# Mutating a minibinder against a general stress protein

The target was a general stress protein, or possibly one domain of it, and the site combined a helix with neighbouring loops. The binder was a helical miniprotein of 78 residues.

Target sequence: MGIFNSMFGGDKEPKEEKAPMPWKQLTTLEQLDQIAKDSETKPQAIFKHSTTCGISRMVIRQLESQYDIDPNQLDIYYLDLKAYREVSNEVGYKFQVIHQSPQMILIKNGTAVYADSHGAISAQALAEKI

Starting binder sequence: SNYYDEGVTEEELAELIGDMIQFLKDVLKSGRLYGMKRKDVRRLLKKAEKLKKSSEKKKDRRKYHRELEEELDRIANQ

Here is the predicted structure of the unmutated complex.
């Protein structure tokens, strides 16, 4: 029975419940100006999430489970687009991205350099673009 | 009903159904299946497209969205 232990070794350690996502909360218009400024020296990601949407819940859950980007390499923001509709609209206008939900947007030097939506979103896809 | 659909308009429900359709298409294209069987994803996609068309004739979008969400949850947690 040692085969089963070696094949499944390490999977019962709580450490596989990865460190909590380093989510920053995006709730104000002023933050968008700061995000654009910060993106001149450190990539900035915005994840738009809808709490009334089952696919958004699936996407965020998988993203969180697979996320392994060093916090020093990326700031990642959570935007509840139902609660902060005005901020969500301004993200689209400021960074010239057509709104989708869920949506991941990566900003460098004040511009959106990458966006994915729905089932195209993944932690790996994001990491490849930072 | 005041559950998940409080403040959700018929237009927003139509968008949510469309988002589900696009999600299922993306899943099939990428092969990142979220633990779902490919055949179950295909079946749900067909159902979602059919219900989307049906909802254009009647205001049953809330019922259809809940039905689709329940099926998605079932196949994702099998």
């Amino acid at each position: 029975m040692g085969i089963f232990n070696s094949m499944f070794g390490g999977d019962k350690e709580p450490k596989e419940e990865k460190a909590p996502m380093p989510w920053k909360q995006l709730t104000t218009l002023e933050q968008l100006d700061q995000i654009a400024k910060d993106s001149e020296t450190k990539p900035q990601a915005i994840f738009k999430h809808s709490t009334t949407c089952g696919i958004s819940r699936m996407v965020i859950r998988q993203l969180e489970s697979q996320y392994d980007i060093d916090p020093n390499q990326l700031d990642i923001y959570y935007l509840d687009l139902k609660a902060y509709r005005e901020v969500s609209n301004e993200v689209g206008y400021k960074f010239q991205v057509i709104h989708q939900s869920p949506q991941m947007i990566l900003i460098k030097n004040g511009t959106a350099v990458y966006a994915d939506s729905h089932g195209a979103i993944s932690a790996q896809a994001l990491a490849e673009k930072i | 009903s005041n559950y998940y659909d409080e403040g959700v308009t018929e237009e927003e429900l139509a968008e949510l159904i469309g988002d589900m359709i696009q999600f299922l298409k993306d899943v099939l294209k990428s092969g990142r299946l979220y633990g779902m069987k490919r055949k179950d994803v295909r079946r749900l996609l067909k159902k979602a497209e059919k219900l989307k068309k049906s909802s254009e004739k009647k205001k049953d979008r809330r019922k259809y969205h809940r039905e689709l969400e329940e099926e998605l949850d079932r196949i994702a947690n099998q």

On the target, a loop bearing Thr52 and Cys53 led into a helix presenting Gly54, Ile55, Met58, Val59, Arg61 and Gln62. Another loop ran from His118 to Ser122.

Every structure and outcome described here was computed, not measured. Each mutant was compared with its parent, the best design up to that point.

## E12F and L72Q

Glu12, on the binder's second helix, formed salt bridges with target Lys82 and Arg85, while Leu72, on the fourth, rested against target Met58. Changing them to phenylalanine and glutamine put the mutant far behind in the prediction. It could not be placed reliably on the target, so its contacts were unknown. Losing either the charge pairing or the hydrophobic contact could have been responsible.

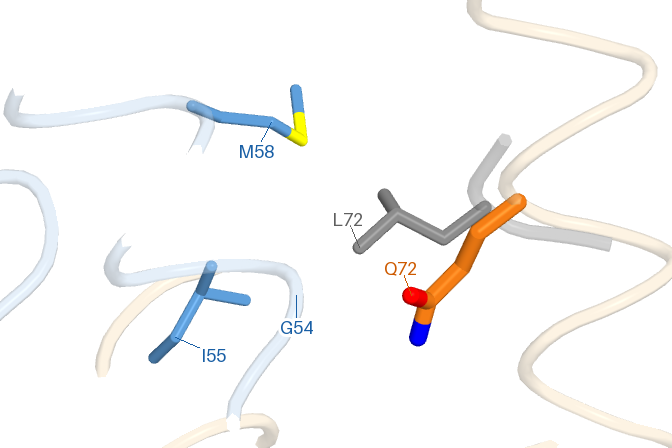
L72Q overlaid on the parent's pose, with the old side chain gray, the new one orange, and target Gly54, Ile55 and Met58 blue. Here and below, any dashes link polar atoms that lie close in one sampled model; the description keeps to bonds found in a majority of the models.

## E12D and Y34A

Here Glu12 was shortened to aspartate, and alanine replaced Tyr34, a loop residue that covered target Met58 and Val59 and hydrogen-bonded to Gln62. The pair was expected to hurt greatly. Neither new residue held a steady contact, probably because both lacked the reach of the originals.

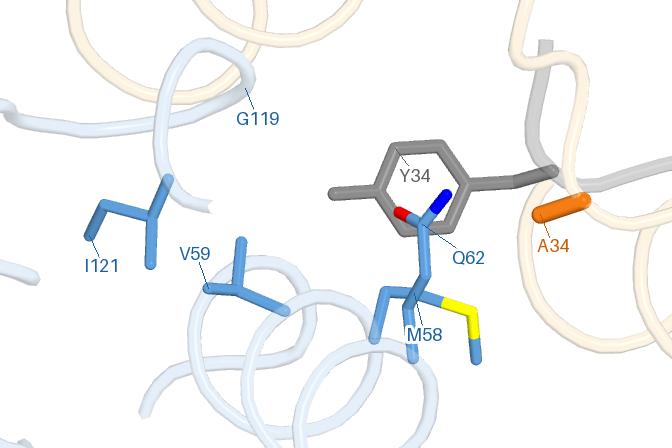
Y34A beside target Met58, Val59 and Gln62.

## E12R, M20I and R32H

Along with a charge reversal at Glu12, this mutant altered Met20, which lay against target Ile55, and Arg32, a loop residue that bonded to the backbone of target Gly119 and Ala120. It came out behind the parent. Arg12 found no steady partner, Ile20 and His32 only grazed the target, and binder Leu16 left target Cys53. Charge repulsion and shorter side chains may both have contributed.

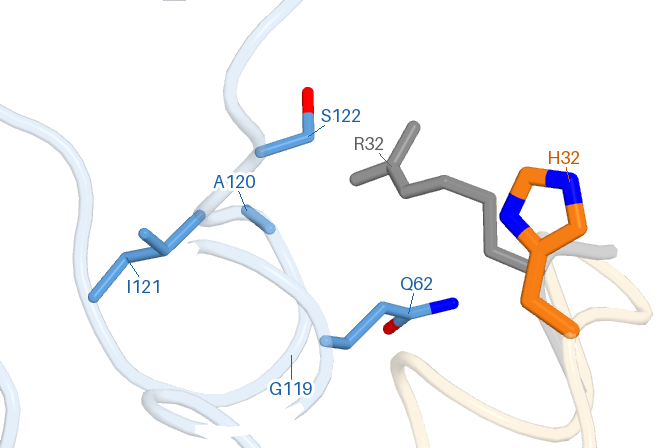
R32H with target Gln62 and Gly119 to Ser122.

## L16Y, D19S and E69M

On the second helix, Leu16 touched target Cys53 and Asp19 hydrogen-bonded to target His118. On the fourth, Glu69 bonded to the backbone of target Gly54. With tyrosine, serine and methionine in their places, the mutant came out ahead in the prediction and became the parent.

Tyr16 lay across target Thr52 and Cys53 and hydrogen-bonded to Ser50 and Thr52. Ser19 made only light contact, and Met69 settled on target Gly54. Elsewhere, binder Asp26 gained a bond to target Ala120, and the Gly7 backbone one to target Lys82. Fuller coverage of the loop by the aromatic ring was a plausible cause, although no mutation was tested alone.

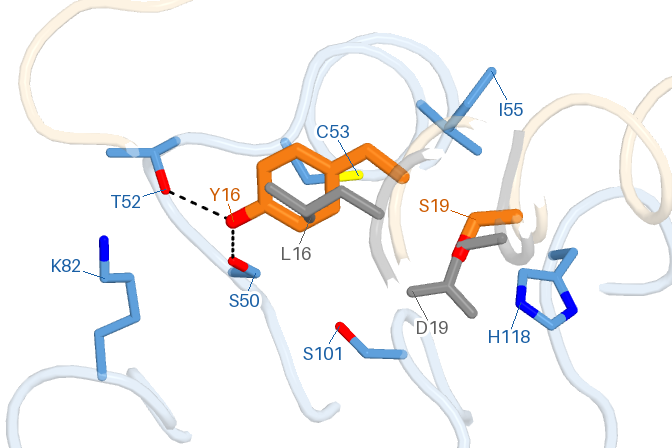
L16Y and D19S among target Ser50, Thr52, Cys53 and His118.

## E6A, V8S and Y34Q

Glu6 brushed target Thr52, Val8 packed against it, and Tyr34 lay on target Met58 and Gln62. Replacing all three was expected to hurt badly. Gln34 bonded to target Gln62 but left Met58, Ala6 and Ser8 scarcely reached target Thr52, and the bonds to target Ser50 and from binder Gly7 disappeared. Reduced nonpolar contact was a likely cost.

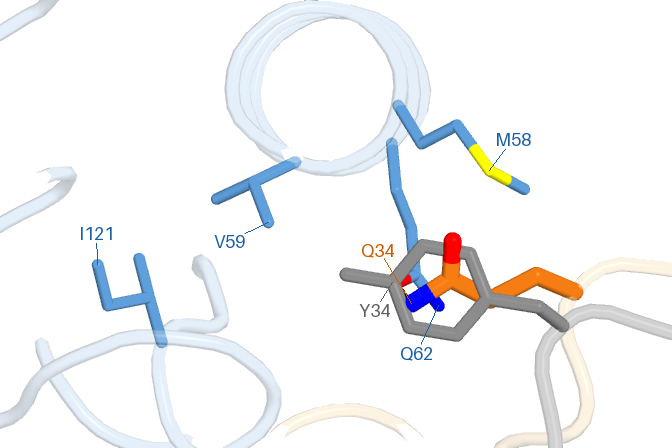
Y34Q near target Met58, Val59 and Gln62.

## E12D, E15M and K50E

Of these binder residues, only Glu12 had a steady partner, target Lys82. The prediction placed the mutant far behind. Asp12 paired with target Arg85 instead, and Met15 and Glu50 made no lasting contact. The switch of partner may have mattered, but the contacts did not readily explain so large a loss.

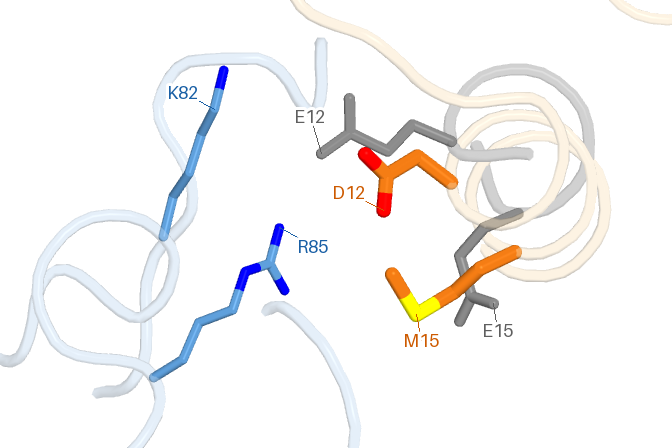
E12D and E15M with target Lys82 and Arg85.

## S19H and R32V

Ser19 lightly touched target Ile55, Ser101 and His118, whereas Arg32 bonded to the backbone of target Ala120 and leaned on Ser122. With histidine and valine there, the design came out far behind. His19 packed against target His118, but Val32 only skimmed target Gln62, and binder Asp26 also lost its bond to Ala120. The new packing apparently could not replace the hydrogen bonds to this loop.

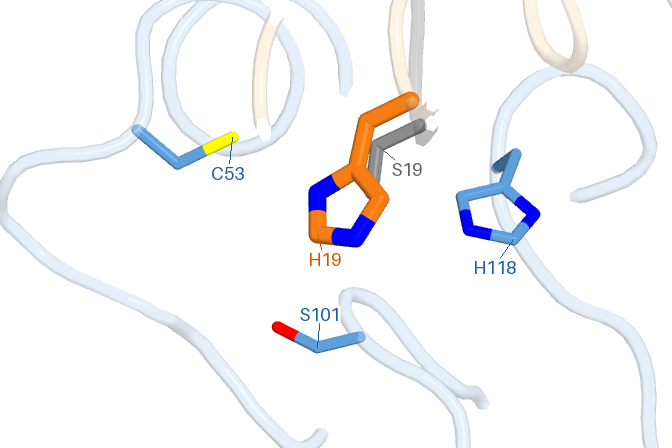
S19H beside target Cys53, Ser101 and His118.

## D26S and R32N

Asp26, on the second helix, bonded to the backbone of target Gly119 and Ala120, the same loop that Arg32 held. Shortening both binder residues was expected to hurt severely. Ser26 kept target Gly119, and Asn32 bonded to target Gln62, Gly119 and Ile121, but neither held Ala120. Contacts with target Ser50, Thr52 and Lys82 were also lost, suggesting that the new bonds came at the expense of fit elsewhere.

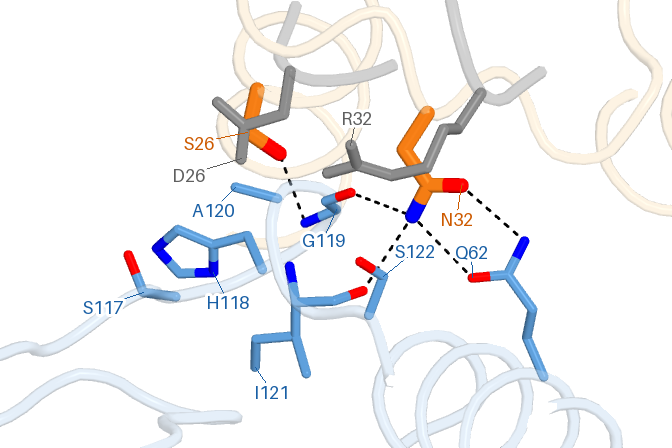
D26S and R32N with target Gln62 and Ser117 to Ser122.

## Y16L and M20S

Tyr16, which engaged target Ser50, Thr52 and Cys53, reverted to leucine, and Met20, on target Ile55, became serine. This mutant fell behind in the prediction. Both new side chains made only marginal contact, the binder shifted, and Glu12 lost its salt bridge. Bulk along this face of the helix probably helped to seat the binder.

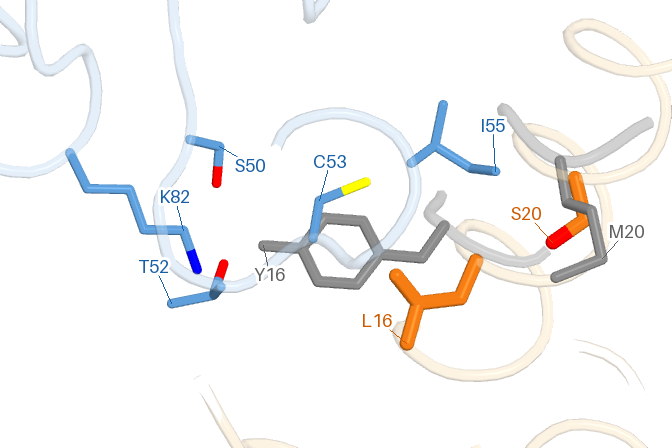
Y16L and M20S near target Thr52, Cys53 and Ile55.

## H65Y and I75L

Neither His65 nor Ile75, both on the binder's fourth helix, touched the target steadily. Tyrosine and leucine brought the mutant out ahead, and both were carried forward. Tyr65 just reached target Gly54, and Leu75 had no steady contact. However, Ser19 now packed against target Ile55, and Met69 against target Ile55 and Met58, so the benefit may have come indirectly from better seating of the helices.

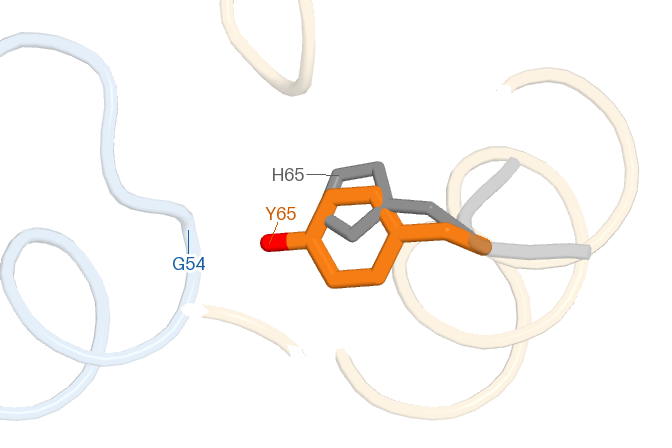
H65Y beside target Gly54.

## Y4Q and Y34F

Tyr4, on the first helix, rested on target Gly54, and Tyr34 on target Met58 and Gln62. Exchanging them for glutamine and phenylalanine was expected to hurt. Gln4 merely brushed target Thr52, while Phe34 kept target Gln62 but lost Met58. The Tyr34 hydroxyl may have helped to position its ring, though the loss at position 4 could equally explain the result.

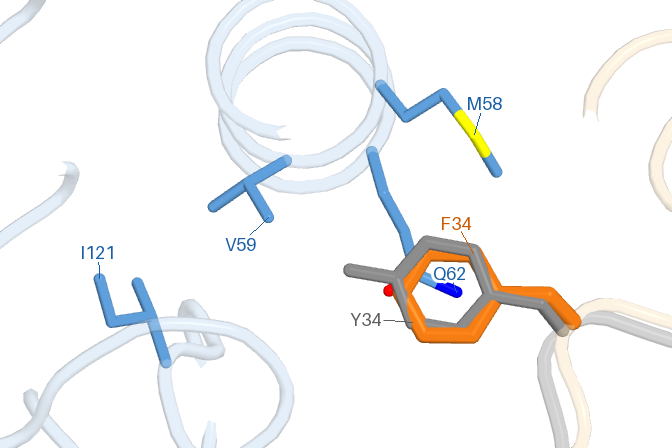
Y34F with target Met58, Val59 and Gln62.

## S19D and M69E

In this parent, Ser19 touched target Ile55 and bonded to Ser101 and His118, while Met69 spanned target Gly54, Ile55 and Met58. Restoring the original acids left the prediction about level, and the parent was retained. Asp19 bonded to target His118 and Glu69 to the backbone of target Gly54, apparently a fair exchange. This pointed to L16Y as the main source of the earlier gain. Tyr16 also lost its bond to target Ser50, which suggested that this bond was dispensable.

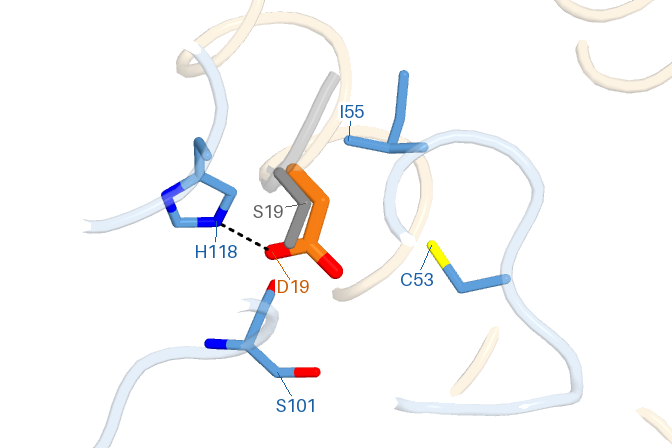
S19D among target Ile55, Ser101 and His118.

## Y16W and E70K

Tyr16 both covered and hydrogen-bonded to the target's Thr52 loop, whereas Glu70, on the fourth helix, had no steady partner. The mutant with tryptophan and lysine came out ahead in the prediction and became the parent. Trp16 lay on target Thr52 and Cys53 without those hydrogen bonds, and binder Val27 gained contact with target Gly119. A broad ring thus seemed more useful than a hydroxyl, although Lys70, despite lacking steady contact, might have contributed.

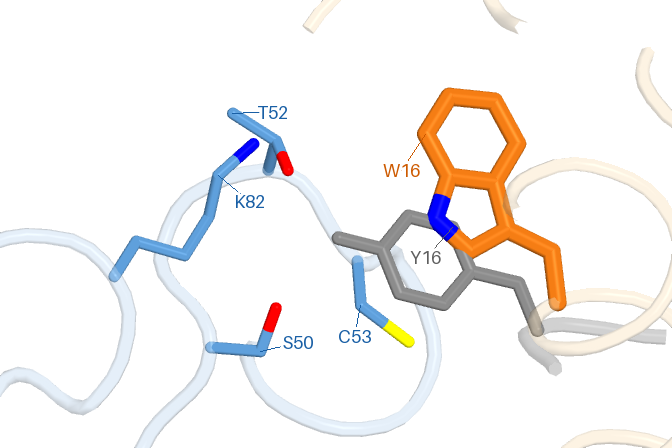
Y16W beside target Ser50, Thr52 and Cys53.

## S1Q and M69L

Ser1, at the binder's amino terminus, made no steady contact, and Met69 lay across target Gly54, Ile55 and Met58. Glutamine and leucine were expected neither to help nor to hurt, and were not kept. Leu69 touched only target Gly54, again implying that methionine's wider reach was not essential.

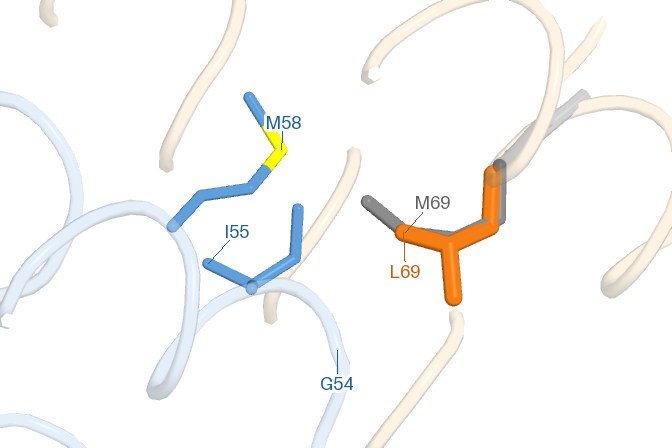
M69L with target Gly54, Ile55 and Met58.

## D26G and D73L

Asp26 held the backbone of target Gly119 and Ala120, and Asp73, on the fourth helix, formed a salt bridge with target Arg61. Without these acids, the mutant came out behind. Gly26 hardly met the target, and Leu73 traded the salt bridge for packing on target Met58. Binder Ser19 and Arg32 also lost bonds to the target's His118 loop, so Asp26 may have supported a wider polar network.

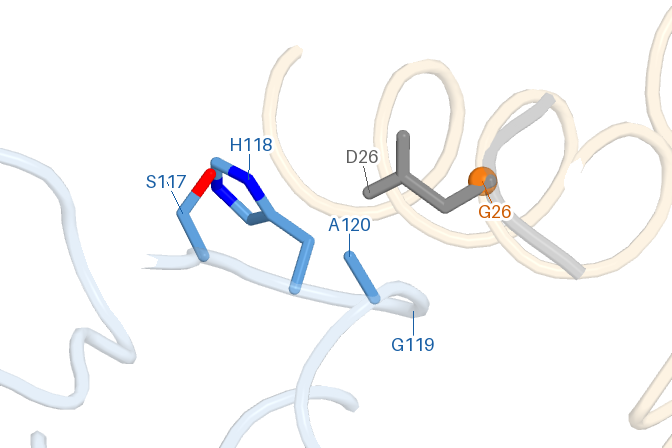
D26G beside target Ser117 to Ala120.

## R32M and Y34R

Arg32 bonded to target Ala120 and Ser122, while Tyr34 covered target Met58 and Gln62. Substituting methionine and arginine was expected to hurt. Arg34 bonded to target Gln62 and the backbone of Gly119 and Ile121, but Met32 only grazed target Ser122. As with Asn32, these alternative bonds did not appear to make up for the contacts surrendered.

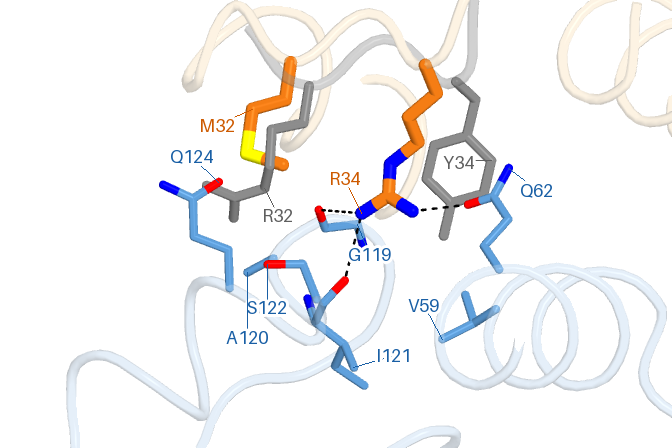
R32M and Y34R with target Gln62 and Gly119 to Ser122.

## F23N and D73N

Phe23, on the second helix, sat between Ile55, Met58 and Val59 of the target's helix and His118 and Gly119 of its loop. Asp73 paired with target Arg61. Asparagine at both positions left the mutant far behind in the prediction, with no dependable placement on the target. A small polar residue probably could not fill the largely hydrophobic centre of the site, though removing the charge at position 73 may have added to the loss.

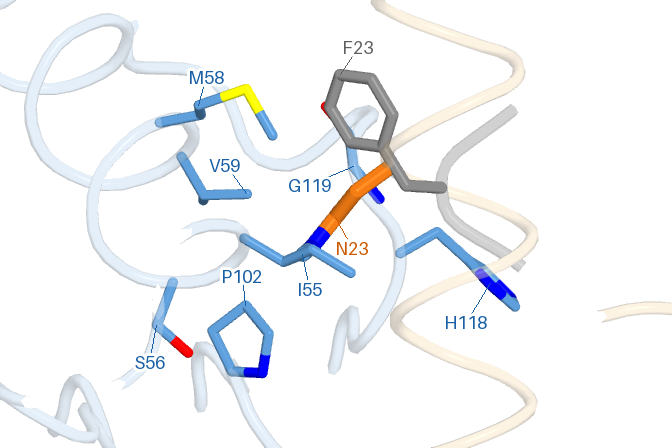
F23N among target Ile55, Met58, Val59, His118 and Gly119.

## W16L and D26Q

Trp16, on target Thr52 and Cys53, became leucine, and Asp26, on target Gly119 and Ala120, became glutamine. The mutant came out behind its parent. Gln26 preserved the backbone bonds and added one to target Ser117, but Leu16 reached only target Cys53, and binder Val27 left target Gly119. Loss of the ring was the likelier cause, although the mutations were not separated.

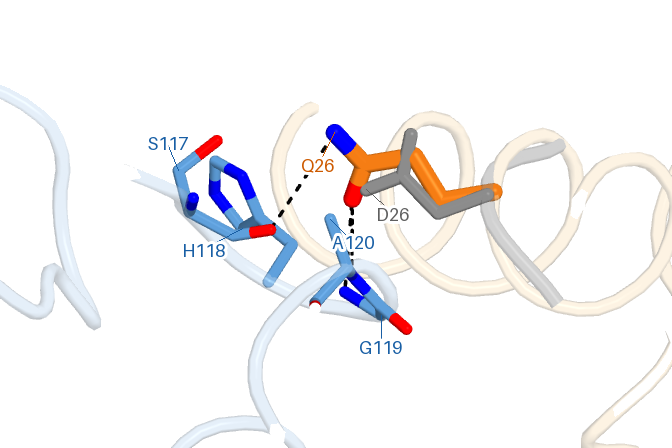
D26Q beside target Ser117 to Ala120.

## The final design and what the target favored

The best design was the Y16W and E70K mutant, which came out far ahead of the starting binder in the prediction and had a confidently modelled interface. Relative to the start, it carried L16W, D19S, H65Y, E69M, E70K and I75L.

Final binder sequence: SNYYDEGVTEEELAEWIGSMIQFLKDVLKSGRLYGMKRKDVRRLLKKAEKLKKSSEKKKDRRKYYRELMKELDRLANQ

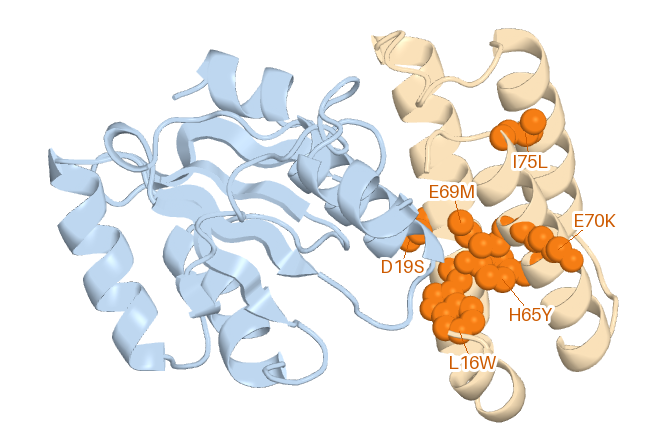
The final complex, with the target pale blue, the binder pale orange and side chains that differ from the start as orange spheres.

Because mutations were always made in groups, preferences at single positions remained inferences. The predictions favored a hydrophobic centre, with binder Phe23 between the target's helix and its His118 loop, Met20 on target Ile55, and Tyr34 and Leu72 on target Met58. At position 16 they favored a large aromatic ring over target Thr52 and Cys53.

Around this centre, they favored polar side chains of suitable reach: Asp26 and Arg32 for the backbone around target Ala120, Glu12 for target Lys82, and perhaps Asp73 for target Arg61. Binder position 19 tolerated serine or aspartate, and position 69 methionine, leucine or glutamate. The changes to avoid, by these predictions, were shrinking the packing residues or making them polar, altering Glu12, and replacing Asp26, Arg32 or Tyr34, even where the substitute made new hydrogen bonds.